# A minibinder against a DUF523 protein

The target is a DUF523 domain-containing protein from Desulfovibrionaceae, possibly a single domain of it.

Target sequence: MEYVVSACLAGCHCRYDGKTTPDEHVLELVRQGRALPLCPEQLGGLPTPRSPFELLQGCALDRDGNDITPAMLHGVDEAMHLVRLAGCTRAILKSRSPSCGFGIIYDGTFSGIQVAGNGLFADRLHREGVVVESLDASPVD

The binder is a 65-residue miniprotein.

Starting sequence: GFSEGSEEWMKIMLKVAKKFLEKVKEKGVKKEEIKKLAEILPDQWFPNNKEGKEKLLEEYKKAMR

Modelled complex:
Amino acid sequence: MEYVVSACLAGCHCRYDGKTTPDEHVLELVRQGRALPLCPEQLGGLPTPRSPFELLQGCALDRDGNDITPAMLHGVDEAMHLVRLAGCTRAILKSRSPSCGFGIIYDGTFSGIQVAGNGLFADRLHREGVVVESLDASPVD
Amino acid sequence: GFSEGSEEWMKIMLKVAKKFLEKVKEKGVKKEEIKKLAEILPDQWFPNNKEGKEKLLEEYKKAMR
């Protein structure tokens, strides 16, 4: 399968708020059997819905101050395992996500402030030579 | 809308699951690995769809043979 994609872009209700962010281009790739939809947060055992998290100095901290870094690293490890099994060489990931953001993420303060950086999954994919693209999409119920 | 919970979405995701299992089998992975995938992927792709989970588990049973 050529692509791994953020599962919310493929119509899965896997966002922290229980919503989805479907994208017609991503859905077409999925329909063609060219895309593997994954959510590293759910693969890490996080529930849906859940408290949102942001990255601060390499740690995943939720809005309540809980450190969920071990869960997220487990979820990214599982996601990378599936990516390798599928043979994905490209990724289309949800923008600014602490899991999937590529080039821009939030600063860890829950204030809407954007900084340069990568989500945990996007960073791992990039380091393994997967070509990562970032995609904006609006959440729907 | 076209999303998790629709019959069309479920059919497409089952097609994706079959395609993924073909890739896994091409890698020659052990039955233990296929069992592990059967424990995680139904909840990943069908978190709110019991029929989708059941149909996906049937595909893994076929792949285990």

The site on the target takes in a loop carrying G11, C12 and H13, a strand running through L36 and P37, and a helix presenting E78, H81, L82, L85 and A86. The binder meets it with an N-terminal loop and two helices. All structures and binding effects described here are calculated, with no measurement behind them.

## The N-terminal loop and its surroundings

Changing F to Y at position 2 and K to I at position 27 makes predicted binding much weaker. The binder's Y2 keeps the contact with target L27 and adds a hydrogen bond to R31, while its I27 lies against target L85 as the lysine does. These contacts do not explain the drop, and neither change can be singled out.

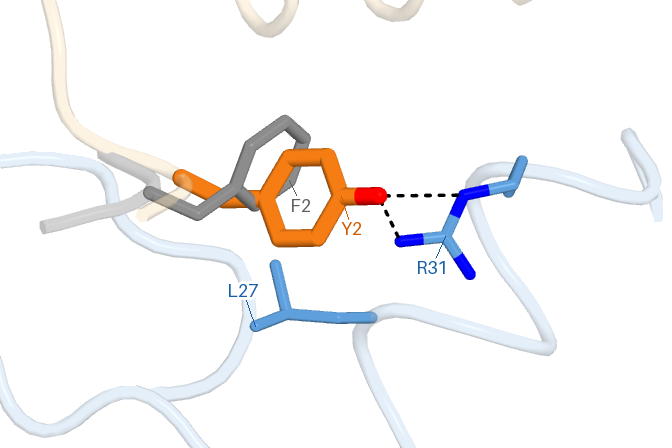
F to Y at position 2 beside target L27 and R31, with the old side chain gray, the new one orange and the target blue. The close-ups each come from a single predicted structure, whose polar contacts are dashed; a bond that most other predictions lack is treated as absent in the text.

With E to D at position 4, predicted affinity is higher. The glutamate hydrogen-bonds to the backbone of target G11 and H13. The aspartate keeps those bonds, settles against C12 and H13, and adds a hydrogen bond to the H13 side chain. Being one carbon shorter probably lets it fit closer to this loop. Although the salt bridge from binder K36 to target E78 goes, this becomes the best design so far, and D4 is carried forward.

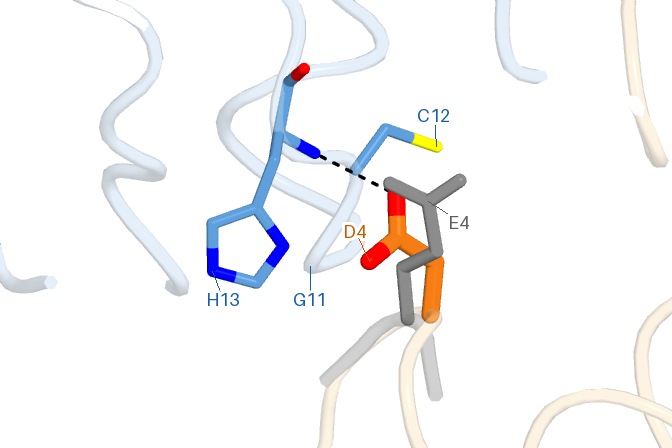
E to D at position 4, with target G11, C12 and H13.

The mutant with D to N at position 4 is expected to be a much weaker binder. The asparagine still touches target H13 but loses the aspartate's hydrogen bonds and its contact with C12. An amide is about the size of a carboxylate but is neutral, and in this model it seems to hold the loop less well.

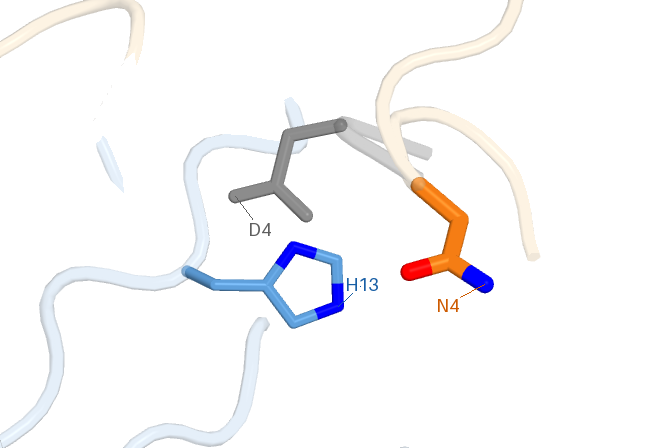
D to N at position 4 near target H13, with the old binder laid onto the new pose.

## The hydrophobic patch and its neighbors

Changing F to L at position 20 is predicted to destabilize the complex. From the binder's first helix, the phenylalanine reaches target M1, L36, L82, L85 and A86, whereas leucine keeps only A86. The smaller side chain probably leaves this nonpolar pocket underfilled.

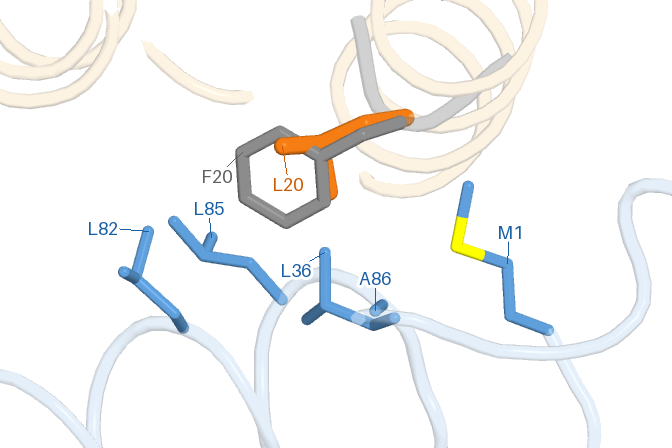
F to L at position 20 among target M1, L36, L82, L85 and A86.

After L to V at position 37, the modelled interface deteriorates sharply. The leucine, in the binder's second helix, only grazes target L82 and L85, and valine actually makes firmer contact with L82. The contacts offer no explanation, but valine's β-branching suits a helix poorly, so the cost may lie within the binder.

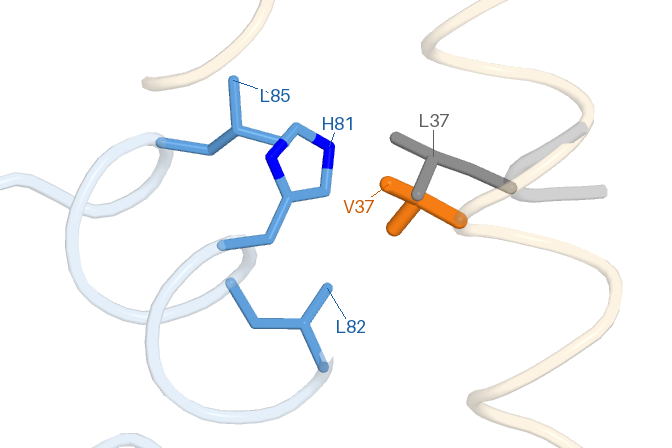
L to V at position 37, facing target H81, L82 and L85.

Predicted affinity is far lower with F to Y at position 20. The ring keeps most of its partners and hydrogen-bonds to the backbone of target L82, but loses L85. The new bond may not repay the cost of fitting a hydroxyl into a nonpolar pocket.

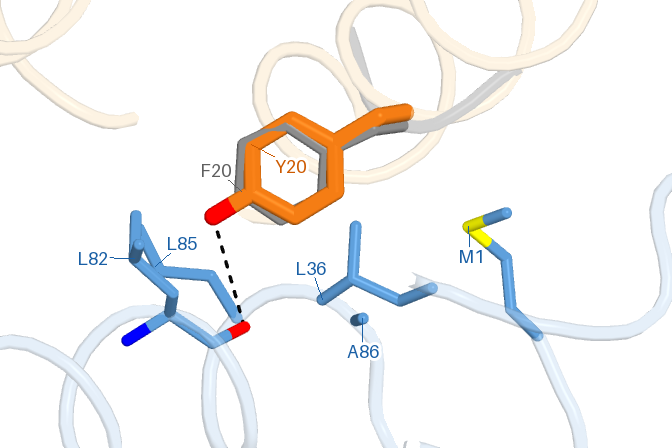
F to Y at position 20, with target M1, L36, L82, L85 and A86.

Combining F to L at position 20 with Q to M at position 44 gives weaker predicted binding. The binder's Q44 rests on target L43, while methionine also spreads across A7, L38, C39 and Q42. However, binder L20 hardly reaches its pocket, and D4 loses its backbone bond to target G11. The broader packing at position 44 evidently does not rescue the leucine.

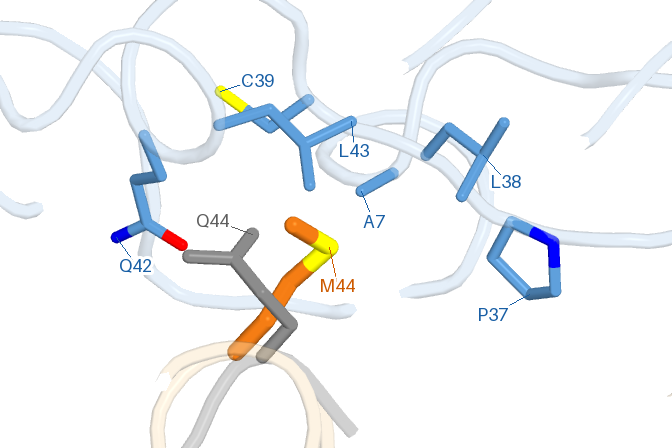
Q to M at position 44 among target A7, P37, L38, C39, Q42 and L43, with the old binder laid onto the new pose.

## Across the loop and helix contacts

Changing D to T at position 4 is predicted to destabilize the complex substantially. Threonine still touches target C12 and hydrogen-bonds to H13, but the bonds to the backbone of G11 and H13 disappear. Its branched shape may suit this close approach to the target's main chain poorly.

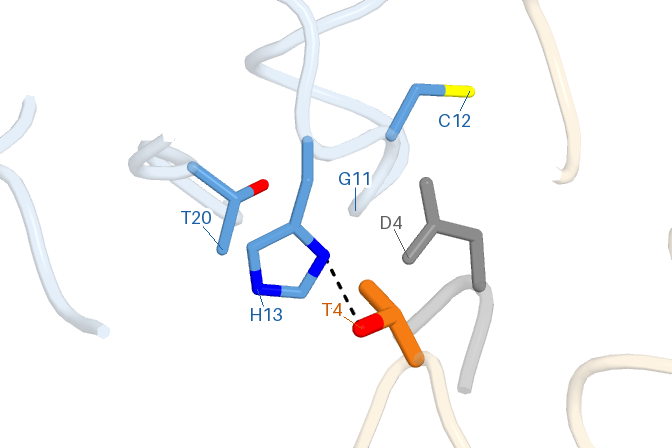
D to T at position 4, with target G11, C12, H13 and T20.

The mutant with F to L at position 20 and L to M at position 41 is expected to be a far weaker binder. Again binder L20 retains only target A86. At position 41, leucine skims target L82 and methionine skims L38 and L82, so the flexible replacement seems to offer little toward filling the space.

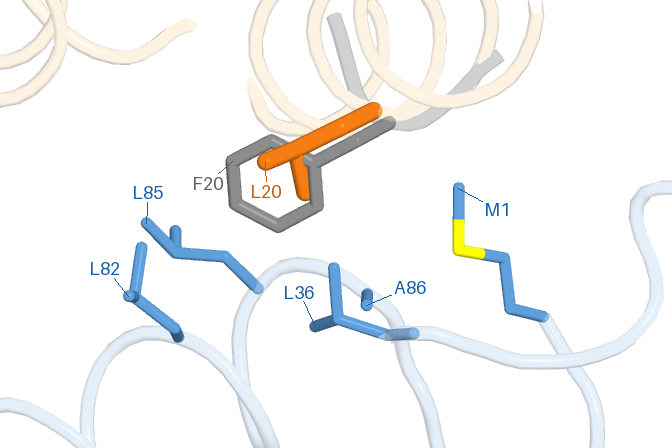
F to L at position 20, with target M1, L36, L82, L85 and A86.

With S to W at position 3 and K to R at position 19, predicted binding is much weaker. The binder's serine sits against target G11, but the bulky tryptophan only brushes G11 and H13. The arginine trades the lysine's hydrogen bond to the backbone of target G33 for one to that of Q32. Binder W9 also loses its bond to the target's A10 backbone, and either change could be responsible.

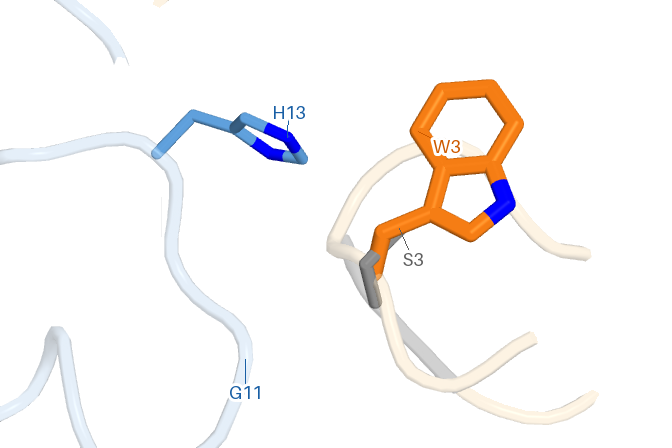
S to W at position 3 beside target G11 and H13.

The modelled interface deteriorates markedly with I to Y at position 40. The isoleucine makes little contact beyond grazing target E78, while tyrosine hydrogen-bonds to it and leans on L43 and L82. The added contacts leave the result unexplained, though the large ring may disturb how the binder's second helix sits.

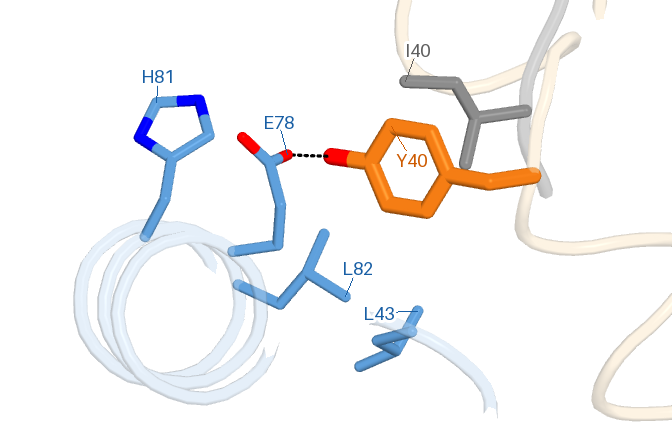
I to Y at position 40, with target L43, E78, H81 and L82.

Changing I to L at position 12 and Q to R at position 44 leaves predicted affinity far lower. Leucine covers target V30 and R31 just as isoleucine does, and arginine adds a hydrogen bond to the backbone of target Q42. Meanwhile binder D4 loses its bonds to the backbone of target G11 and H13, so a local gain may come at the expense of the loop.

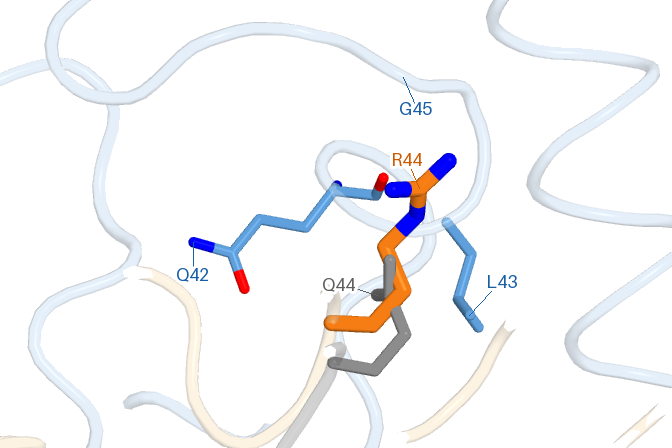
Q to R at position 44 near target Q42, L43 and G45.

Together, L to P at position 37 and L to A at position 41 are predicted to destabilize the complex greatly. Both leucines lightly touch target L82, and neither replacement holds any steady target contact. Binder S3 also takes over D4's backbone bond to target G11. Proline lacks the amide hydrogen a helix needs and alanine removes nonpolar bulk, so the second helix may be compromised.

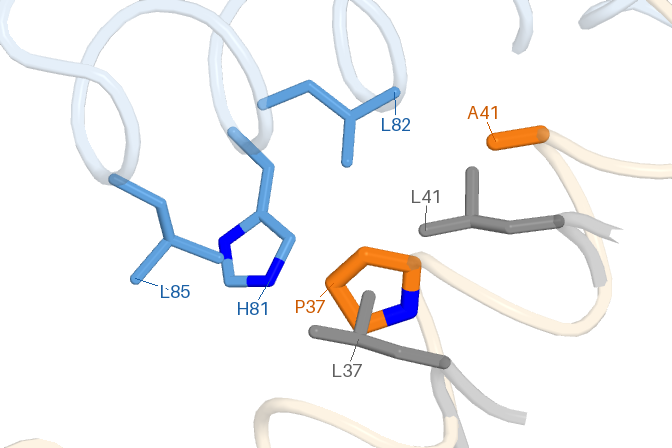
L to P at position 37 and L to A at position 41, opposite target H81, L82 and L85.

## The tryptophans and the polar rim

With W to H at position 9 and K to V at position 23, predicted binding is weaker. Histidine preserves the tryptophan's hydrogen bond to the backbone of target A10 but touches G11 instead of C12, and valine keeps the lysine's contact with target A86. Binder D4 loses part of its hold on the target loop, perhaps because the smaller ring gives it less support.

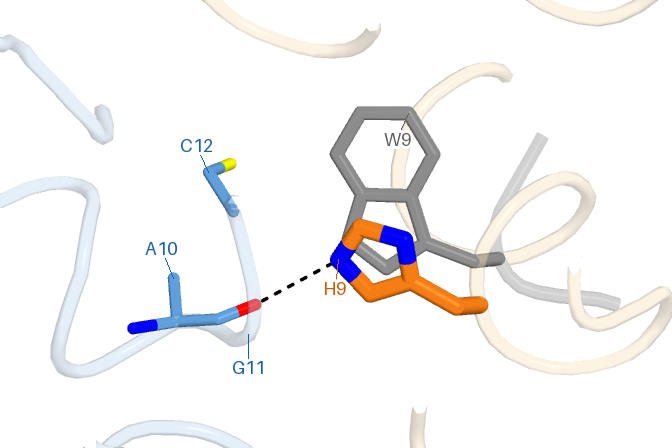
W to H at position 9, with target A10, G11 and C12.

Changing S to G at position 3 and W to Y at position 45 yields what is expected to be a much weaker binder. Glycine scarcely reaches target G11. Tyrosine keeps the tryptophan's hydrogen bond to the target's P37 backbone, but trades L36 for C12 and P37. Binder D4 loses its bonds to the target backbone, which could reflect either a floppier loop or the altered ring.

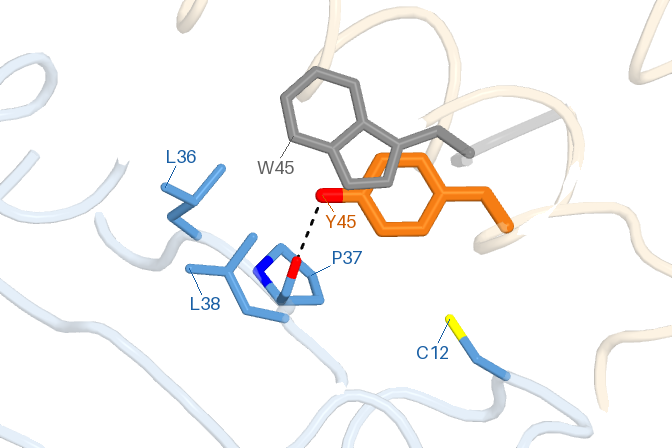
W to Y at position 45 among target C12, L36, P37 and L38.

Predicted affinity is much lower after E to M at position 33. Both side chains lie against target H81, but only glutamate hydrogen-bonds to it. This histidine appears to prefer a polar partner to nonpolar contact alone.

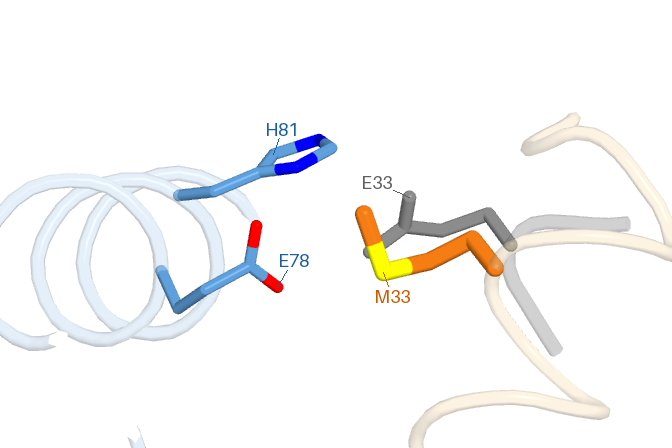
E to M at position 33 near target E78 and H81, with the old binder laid onto the new pose.

With K to E at position 19, the modelled interface deteriorates steeply. The lysine hydrogen-bonds to the backbone of target G33, whereas glutamate only just reaches that residue. A carboxylate cannot donate to a backbone carbonyl, which probably accounts for the loss.

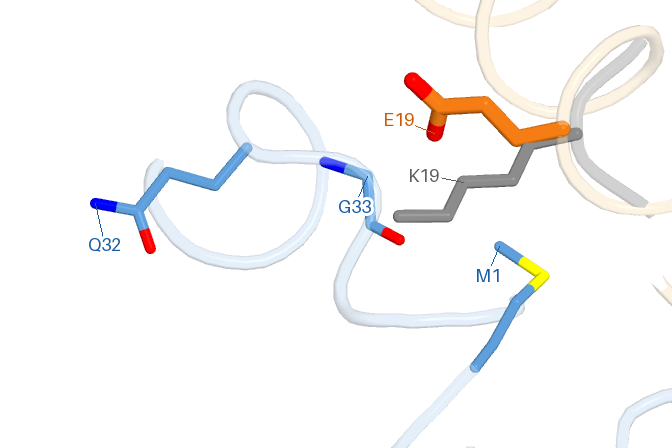
K to E at position 19, with target M1, Q32 and G33.

Pairing D to N at position 4 with P to A at position 42 is predicted to stabilize the complex. This time the asparagine keeps the backbone bond to target G11 and lies against C12 and H13, though without the aspartate's bonds to H13. Neither residue at binder position 42 steadily touches the target. Since the asparagine alone fares badly, the alanine makes the difference, perhaps by relaxing the second helix, but it is never tried by itself. Both changes are kept.

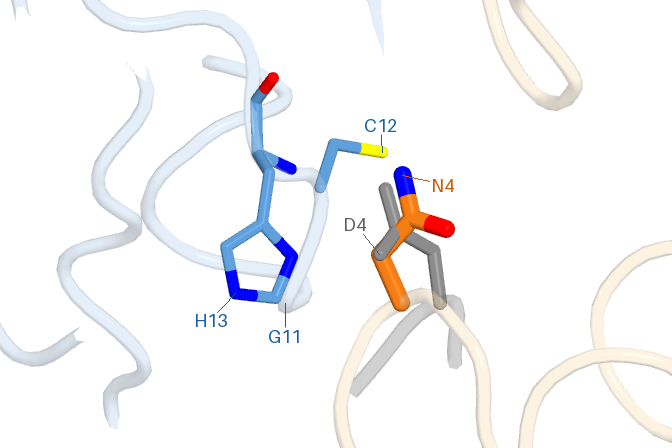
D to N at position 4, with target G11, C12 and H13.

## What the target wants

The best design overall differs from the start by E to N at position 4 and P to A at position 42. Its predicted binding is much stronger than the starting design's, and the interface is modelled with confidence.

Final sequence: GFSNGSEEWMKIMLKVAKKFLEKVKEKGVKKEEIKKLAEILADQWFPNNKEGKEKLLEEYKKAMR

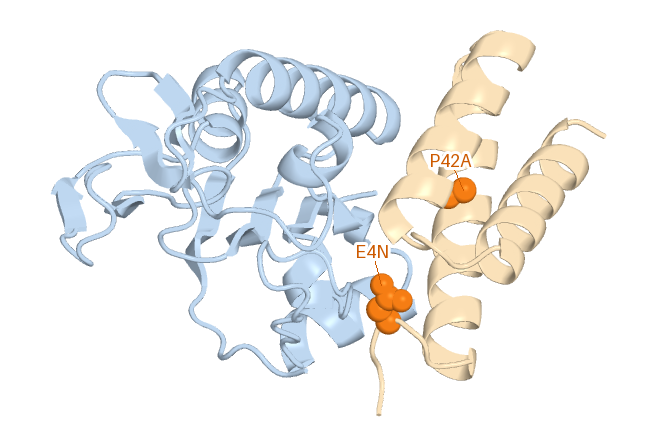
The whole final complex, target pale blue and binder pale orange, with side chains that differ from the start as orange spheres.

The predictions favor phenylalanine at binder position 20, filling the pocket of target M1, L36, L82, L85 and A86, over either leucine or tyrosine. At position 4 they favor a short polar residue that keeps the backbone bond to target G11: aspartate, or asparagine when position 42 is alanine. They also favor a donor such as lysine at position 19 for target G33, and glutamate at position 33 for target H81.

In the models, binder W9, Q44 and W45 pair nonpolar contact with hydrogen bonds to the target's backbone, although their replacements are tested only alongside other changes. The predictions argue against valine at position 37, tyrosine at position 40, and added contacts that come with a looser grip on the target's G11 to H13 loop.